# Designing a nanobody against an RloB-like protein

The target is an RloB-like protein from Weeksellaceae: MRFPNCLTLTLMEMARRINHREIKKKSAIIVDGETEKWYLTALARIEQPKYFDIKPDLVSRKDIQTCFYDLKEKLQVYDKVIWIVDLDVLLAQENSAGKGGETPLKKFLRLKEEFVKKYTNDKLEILINNPCLEYWFLLHFQETAKPYKGCSQVHKELKKHFPEYEKKEDFFVRKNIYNRLKSNLATAIKSAEKIGEFNKENEEMSVAEIYKLFHFLNIEL

The starting nanobody, numbered sequentially along its chain, is: DVQLVESGGGVVQPGGSLRLSCVASGYTSDIYIMGWYRQAPGKEREKVAHIYSDGYTKYADSAKGRFTISRDESKNTVYLQMNSLRPEDTAAYYCRAYRGLGNKIYWGQGTLVTVSS

Folding the sequences together gives this model.
């Protein structure tokens, strides 16, 4: 009867150790603009989320098709990708060229549906803010489902509740807008959940799907 | 919940006018948008006109200049004044309400508009 040699037994022990280790997964959060990047930077400094790469890549000045191409590239590198979309901004970038009979919104929704079918929810989340991220900030102060007609209307309403608000990196990051809003965060999440998800049958609705990020991050409220 | 009842449909000659009414009842306090859709036989339902709680209105291209949406907030009623009617306006007209909290969409049963000689 032959004994296994020391090298073979040692390799089997190493394989068992590797099998018992927790495999760390990397996720990426991508955004469309500077304010989203600043907000997530502020959030990351406070919450220090584990297993997430919160180094938001800017998708600067690109059409809808190019945004989805970039998304596909990120899905080859990361285990999970979360794209946070300011819908008003994304659609405005598209609306001047290529009127081939499909509206920018219909194009975005078609591509989103194709990607969600292909990649499953555990690999891909596309989180819509309509009209924009400032609606999410407004929900920290006011439960409202008013269908705002654009981000400028939201900004005016936000300033009534948050007069010190400035759309500047210093206010977002150094003064940490996330920490400033955190006492109202649970209220904002509850309001956003009540309002719900974007519905193509009601494209005028204001929505802040960014609330789902806090469920993915398991942030204690 | 919200119930929507349409009225004012009927048969009219080309160039004629009709006024549709939609009365909302039940829990109506947070209705943000009311409006009209239509569906012709064999076609998909399409927007005609919307009115927001702040009075802002939007019209489909096919309705602009001919149709006027208005609202009587005291009666929770929305009207669609349809002028210069054409045979292609023949459809079932549906009232729709969007109530913001809970993202609820409500439809009426519809009222038939026929434009023919």
């Amino acid at each position: 009867m032959r004994f296994p040699n020391c090298l073979t037994l040692t390799l089997m022990e190493m394989a068992r150790r590797i099998n018992h280790r927790e495999i760390k997964k990397k996720s990426a959060i991508i955004v469309d603009g500077e304010t989203e990047k600043w907000y997530l930077t502020a959030l990351a400094r406070i919450e220090q989320p584990k297993y997430f790469d919160i180094k938001p890549d800017l998708v600067s000045r690109k059409d809808i098709q190019t945004c989805f191409y970039d998304l596909k590239e990120k899905l080859q590198v990361y285990d999970k990708v979360i794209w946070i979309v300011d819908l008003d901004v994304l659609l405005a970038q598209e609306n001047s060229a290529g009127k081939g009979g499909e509206t920018p919104l219909k194009k975005f929704l078609r591509l989103k549906e194709e990607f969600v079918k292909k990649y499953t929810n555990d690999k891909l989340e596309i989180l819509i803010n309509n009209p924009c991220l400032e609606y999410w900030f407004l929900l920290h102060f006011q439960e409202t489902a008013k269908p705002y007609k654009g981000c400028s209307q939201v900004h005016k309403e936000l300033k009534k509740h948050f007069p010190e608000y400035e759309k500047k990196e210093d206010f977002f990051v150094r003064k940490n807008i996330y920490n400033r809003l955190k006492s109202n965060l649970a209220t904002a999440i509850k309001s956003a959940e009540k309002i719900g998800e974007f519905n193509k049958e009601n494209e005028e609705m204001s929505v802040a799907e960014i609330y789902k990020l806090f469920h993915f991050l398991n942030i204690e409220l | 919940d919200v119930q929507l009842v349409e009225s004012g449909g009927g048969v009219v000659q080309p160039g004629g006018s009709l006024r549709l009414s939609c009365v909302a009842s039940g829990y109506t306090s947070d209705i943000y948008i009311m409006g009209w859709y239509r569906q012709a036989p064999g076609k998909e339902r399409e927007k005609v006109a919307h009115i927001y709680s702040d009075g802002y209105t939007k019209y489909a291209d096919s309705a602009k200049g001919r149709f006027t949406i208005s609202r009587d907030e005291s009666k929770n009623t929305v009207y669609l004044q349809m002028n210069s009617l054409r045979p292609e306006d023949t459809a079932a007209y549906y009232c729709r309400a969007y109530r913001g909290l809970g993202n609820k969409i409500y439809w009426g049963q519809g009222t038939l508009v026929t434009v023919s000689s």

All structures and outcomes described here are predicted by a model, and none comes from an experiment.

## Y32R+Y52L+D54G

In the starting binder, our first reference, Y32 in CDR1 rests against target A145, K146 and P147. In CDR2, Y52 touches target P147 and E204, and D54 forms a salt bridge with target K149. In the Y32R+Y52L+D54G variant, predicted binding is far weaker than in the reference. The model cannot place this design reliably. Losing aromatic packing and a charge pair could explain that, but no swap can be singled out.

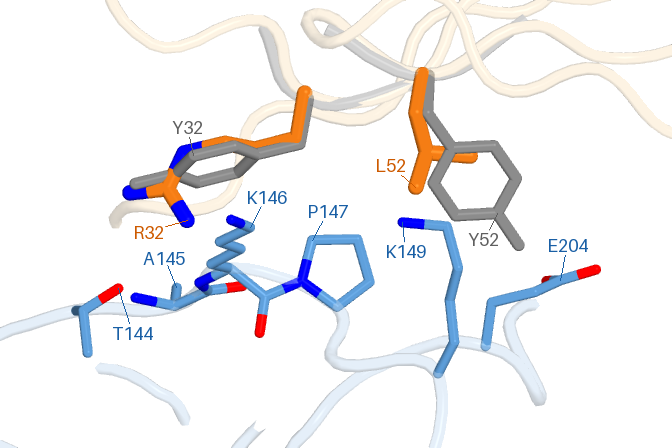
Y32R and Y52L laid onto the earlier pose, with old side chains gray, new ones orange and target residues, including P147 and E204, blue. Each close-up shows one of several predicted models, with close polar atoms joined by dashes; some don't hold up in repeat predictions, and the text doesn't count them.

## R99A

R99, in the binder's CDR3, has no lasting contact with the target. Introducing R99A greatly raises predicted affinity, and this design becomes the reference. A99 has no steady partner either, but neighboring Y98 gains a hydrogen bond to the backbone of target A145 and packing against P147. Binder K47 loses its salt bridge with target E203. The benefit seems indirect: removing a long, charged side chain may let the loop settle against the target.

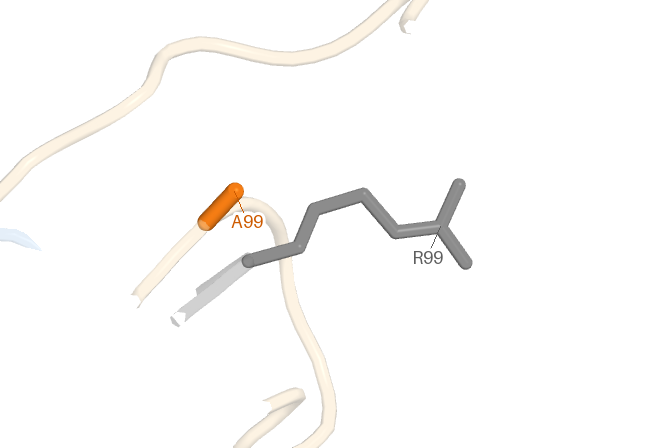
R99A, with no target residue near enough to draw.

## D54N+Y56F+G102V

Binder D54 pairs with target K149, Y56 lies against that same lysine, and G102 in CDR3 bonds backbone to backbone with target K194. Following these swaps, the target is expected to be bound far worse than by the reference. No dependable pose emerges. Asparagine removes the charge facing K149, and valine may restrict a backbone shape that glycine allows.

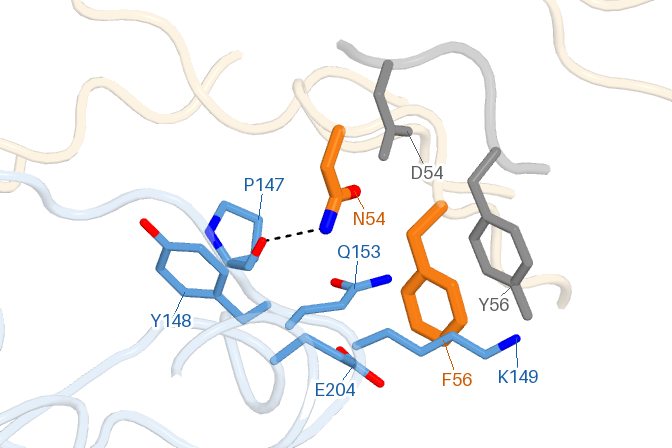
D54N and Y56F near target P147, K149 and Q153.

## L101P+G102R+I105T

In CDR3, L101 touches target E143 and A145, G102 bonds to the target's K194 backbone, and I105 touches target N202. According to the prediction, this variant binds far worse than the reference. P101 and R102 disengage, while T105 hydrogen-bonds to N202. Binder R96 trades its bond to target E201 for a salt bridge with E204, and binder N103 trades its bond to N202 for packing on A145. The new contacts apparently fail to compensate for a shifted loop.

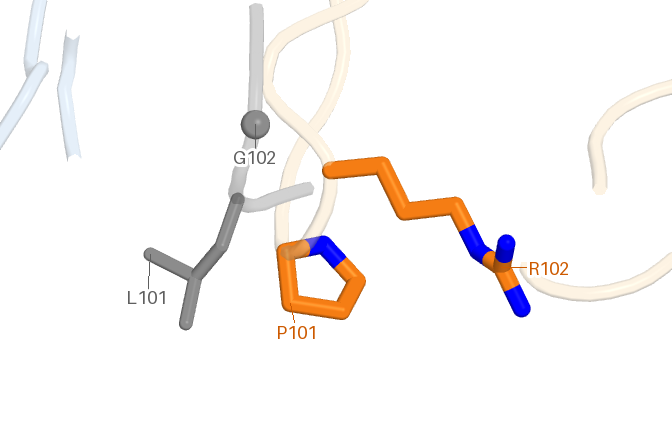
L101P and G102R, with the old binder laid onto the new pose and no target residue close enough to show.

## D54Q+R96Q+N103L

Binder D54 pairs with target K149, and binder R96 bonds to the backbone of target E201. N103 in CDR3 touches target N199 and M205 and hydrogen-bonds to N202. Under these swaps, modelled binding is far worse. The complex is too uncertain to read, though each swap removes a charge or polar group that the reference uses.

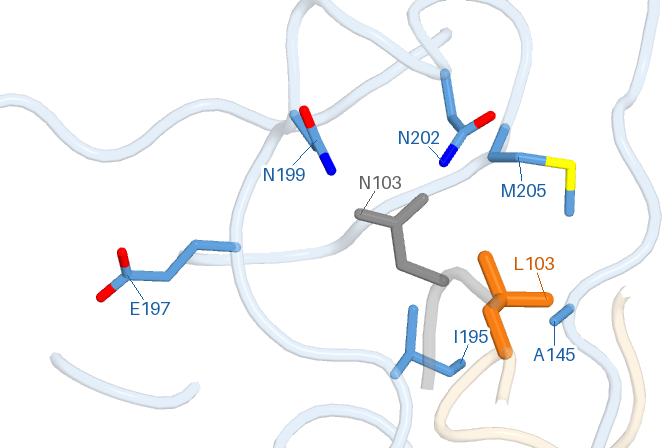
N103L among target N199, N202 and M205.

## Y52N

The ring of binder Y52 lies against target P147 and K149. When the binder is modified through Y52N, its predicted affinity falls sharply. N52 only grazes P147. The salt bridges from binder K47 to target E204 and binder D54 to target K149 disappear, as does Y98's bond to target A145. The ring probably acts as a brace that keeps these polar contacts aligned.

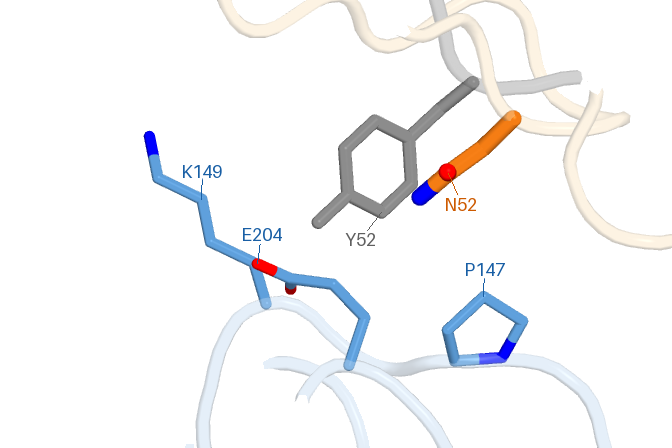
Y52N beside target P147, K149 and E204.

## Y32H

Binder Y32 covers the target loop from A145 to P147. In the Y32H variant, computed binding is much weaker than in the reference. The model settles on no clear arrangement. Histidine is aromatic too, but its smaller, more polar ring may cover this surface poorly.

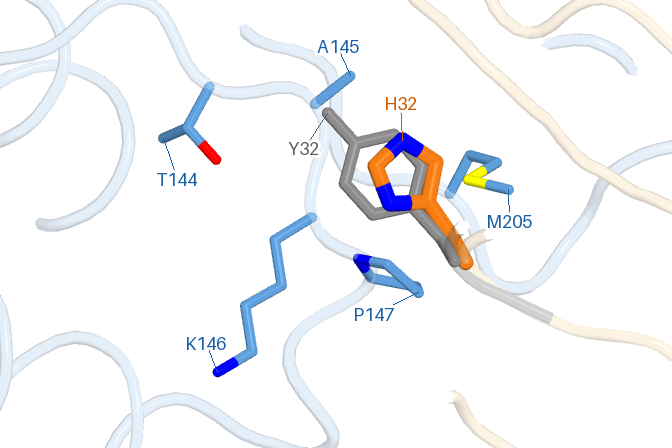
Y32H beside target A145, K146 and P147.

## R96T

R96, at the base of CDR3, donates a hydrogen bond to the backbone of target E201. Introducing R96T greatly lowers predicted affinity. T96 makes no lasting contact, and binder Y98 loses its hold on target A145 and P147, although binder N103 gains a bond to the target's E197 backbone. Threonine is probably too short to span the gap.

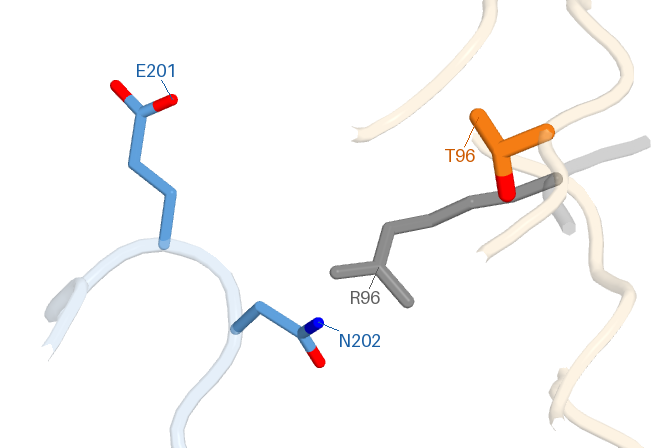
R96T with target E201 and N202.

## Y52H+Y56T+Y98T

Binder Y52 touches target P147 and, like Y56, target K149. Binder Y98 bonds to the target's A145 backbone and touches P147, N202 and M205. Following these swaps, the target is predicted to be bound worse than by the reference. H52 and T56 still touch K149, while T98 keeps only M205. Binder L101 shifts from target A145 to T144, and G102 and N103 lose their bonds to target K194 and N202. A loosened CDR3 may contribute, but the swaps' effects cannot be separated.

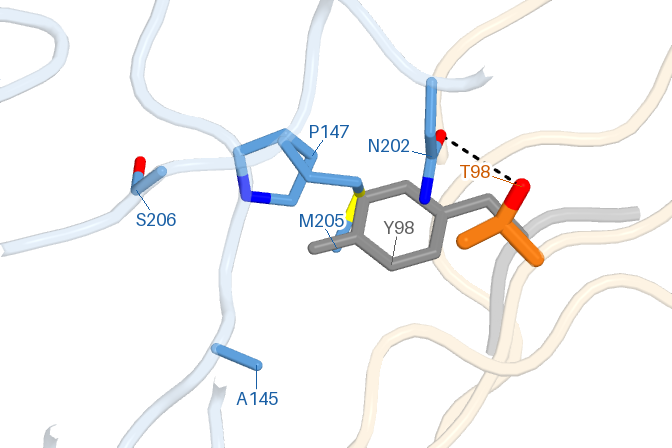
Y98T near target A145, P147, N202 and M205.

## Y32S+Y56R+L101S

Binder Y32 covers target A145 to P147, Y56 touches target K149, and L101 touches target E143 and A145. According to the prediction, this design binds far worse than the reference. Its placement is unresolved. The serines offer little packing surface, and arginine may be repelled by K149.

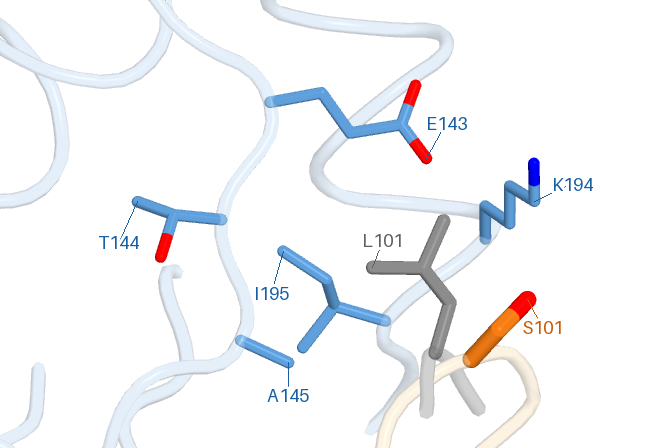
L101S near target E143, A145 and K194.

## L101P

Here binder L101, which touches target E143 and A145, changes alone. Under L101P, predicted binding is worse. P101 has no steady partner, and nearby G102 and N103 lose their bonds to target K194 and N202. Proline restricts backbone rotation, so it probably pulls its neighbors out of position.

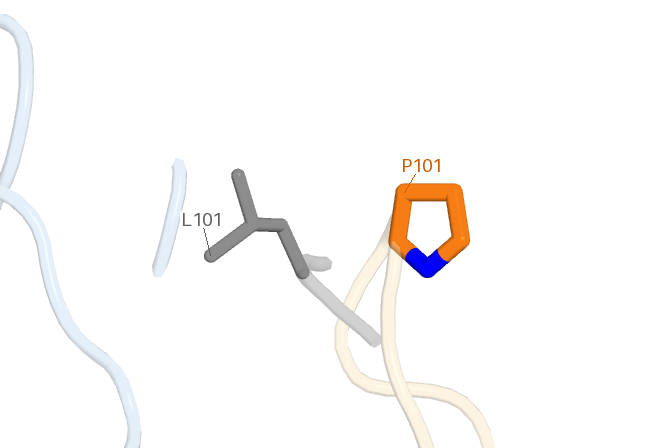
L101P, with the old binder laid onto the new pose and no target residue within drawing range.

## T28I+Y98S+L101I

T28 in CDR1 has no stable target contact. Binder Y98 bonds to target A145 and touches P147, N202 and M205, while binder L101 touches target E143 and A145. With the binder modified through these swaps, its predicted affinity rises. This design, which retains R99A, becomes the reference.

S98 hydrogen-bonds to target N202 and still touches M205, I101 now rests on target K194, and I28 remains unengaged. Binder Y32 and I33 gain packing on M205 as N103 gives it up, and G102 adds a backbone bond with target I195. A small residue at 98 may make room for this rearrangement, but size alone is no sure explanation, since the design containing Y98T fares worse. Credit belongs to the combination.

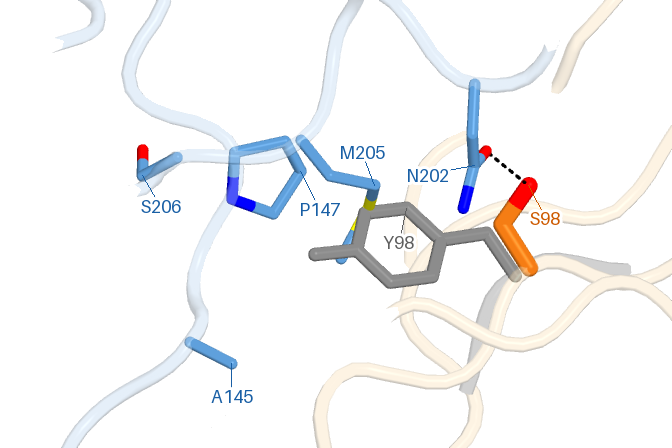
Y98S near target P147, N202 and M205.

## I33L+D54K+N103Y

I33 in CDR1 touches target P147, E204 and M205, and binder D54 pairs with target K149. Binder N103 hydrogen-bonds to target N202 and the backbones of I195 and E197. In this variant, predicted binding is far weaker than in the reference. There is no trustworthy pose to inspect. Lysine would face a like charge, and tyrosine may crowd a site suited to a small amide.

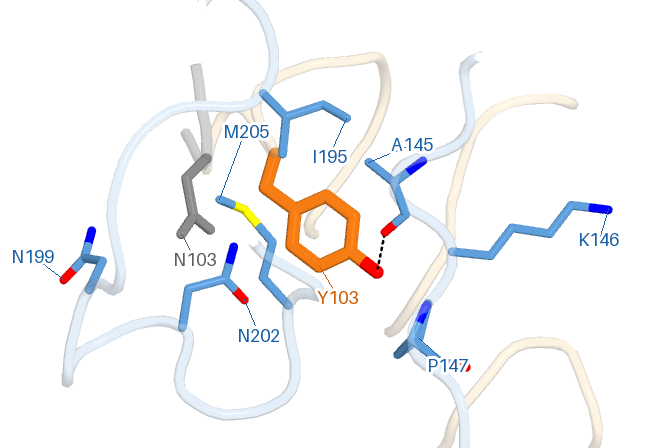
N103Y among target I195, N199, N202 and M205.

## I33Y+A99R+N103G

Binder I33 sits against target P147, E204 and M205, A99 just brushes target N202 and M205, and N103 bonds to target I195, E197 and N202. Introducing these swaps sharply lowers computed affinity. The binding geometry is unclear. A99R undoes an earlier gain, glycine removes the amide, and tyrosine may be too bulky at 33, so any of them could contribute.

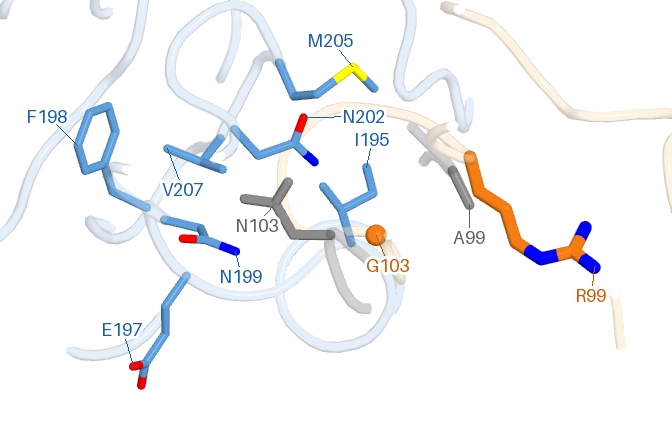
N103G and A99R laid onto the earlier pose, near target E197, N202 and M205.

## H50N

H50 in CDR2 hydrogen-bonds to target E204. Following H50N, the target is expected to be bound about as well as by the reference, which keeps H50. N50 scarcely reaches E204. The bond seems dispensable, perhaps because binder K47, Y52 and K58 also engage that glutamate in the reference.

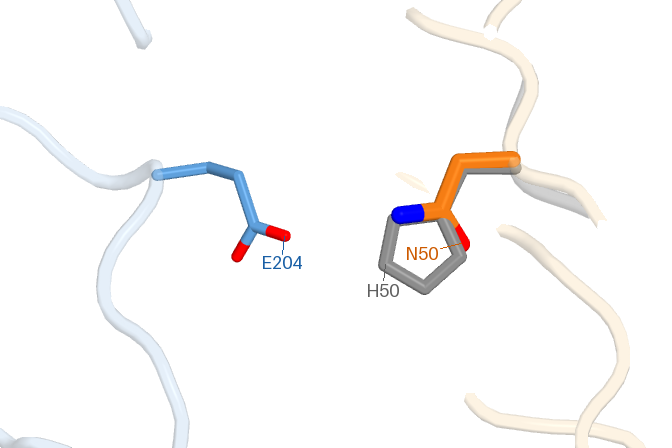
H50N beside target E204.

## I101V

Binder I101 leans on K194, in a target helix. According to the prediction, the I101V variant binds much like the reference, and I101 stays. Valine preserves the K194 contact, suggesting that a shorter branched side chain is enough.

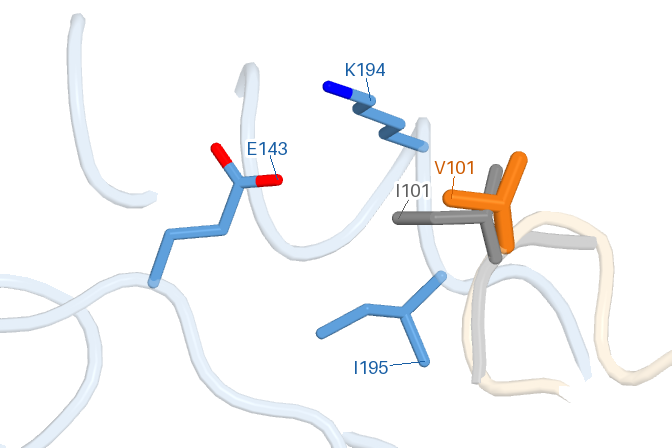
I101V with target E143, K194 and I195.

## I33K

Binder I33 nestles among target P147, E204 and M205. Under I33K, predicted binding is far worse. The model finds no convincing fit. Although E204 offers an opposite charge, burying lysine beside proline and methionine probably costs more than that pairing returns.

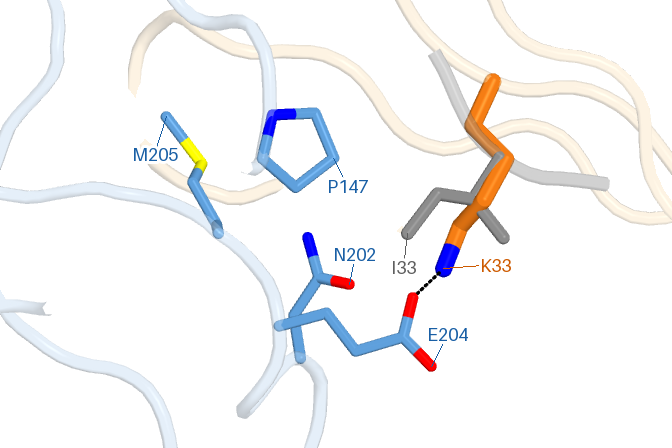
I33K among target P147, E204 and M205.

## T28I+Y98S+R99A+L101I

The best design overall carries these swaps. It is predicted to bind far better than the starting nanobody, with moderate confidence in its interface.

Its sequence is: DVQLVESGGGVVQPGGSLRLSCVASGYISDIYIMGWYRQAPGKEREKVAHIYSDGYTKYADSAKGRFTISRDESKNTVYLQMNSLRPEDTAAYYCRASAGIGNKIYWGQGTLVTVSS

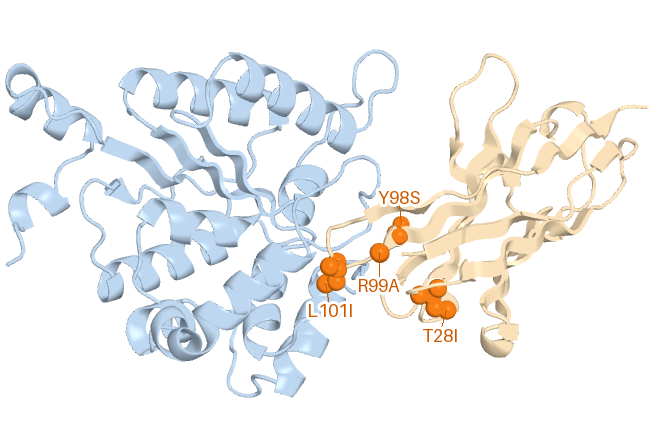
The whole final complex, with the target pale blue, the binder pale orange and side chains that differ from the start as orange spheres.

## What this target wants from a binder

The predictions favor nonpolar cover around target P147 and M205, supplied by tyrosines at binder positions 32 and 52 and isoleucine at 33. They also favor the long reach of R96 toward the target's E201 backbone. Complementary charges flank this patch, with binder D54 facing target K149 and binder K47 and K58 facing target E204, although none of these is changed alone.

In CDR3, the predictions favor alanine over arginine at 99, and isoleucine or valine at 101 alongside serine at 98. G102 and N103 supply hydrogen bonds along the target from K194 to N202, though swaps at those positions come only in combinations. Binder position 50 tolerates asparagine, and I28 has no demonstrated role.

The predictions argue against smaller polar replacements for the binder's Y32, Y52 or R96, lysine at 33, and proline at 101. Even a residue without a steady target contact deserves attention, because it can change how its neighbors meet the target.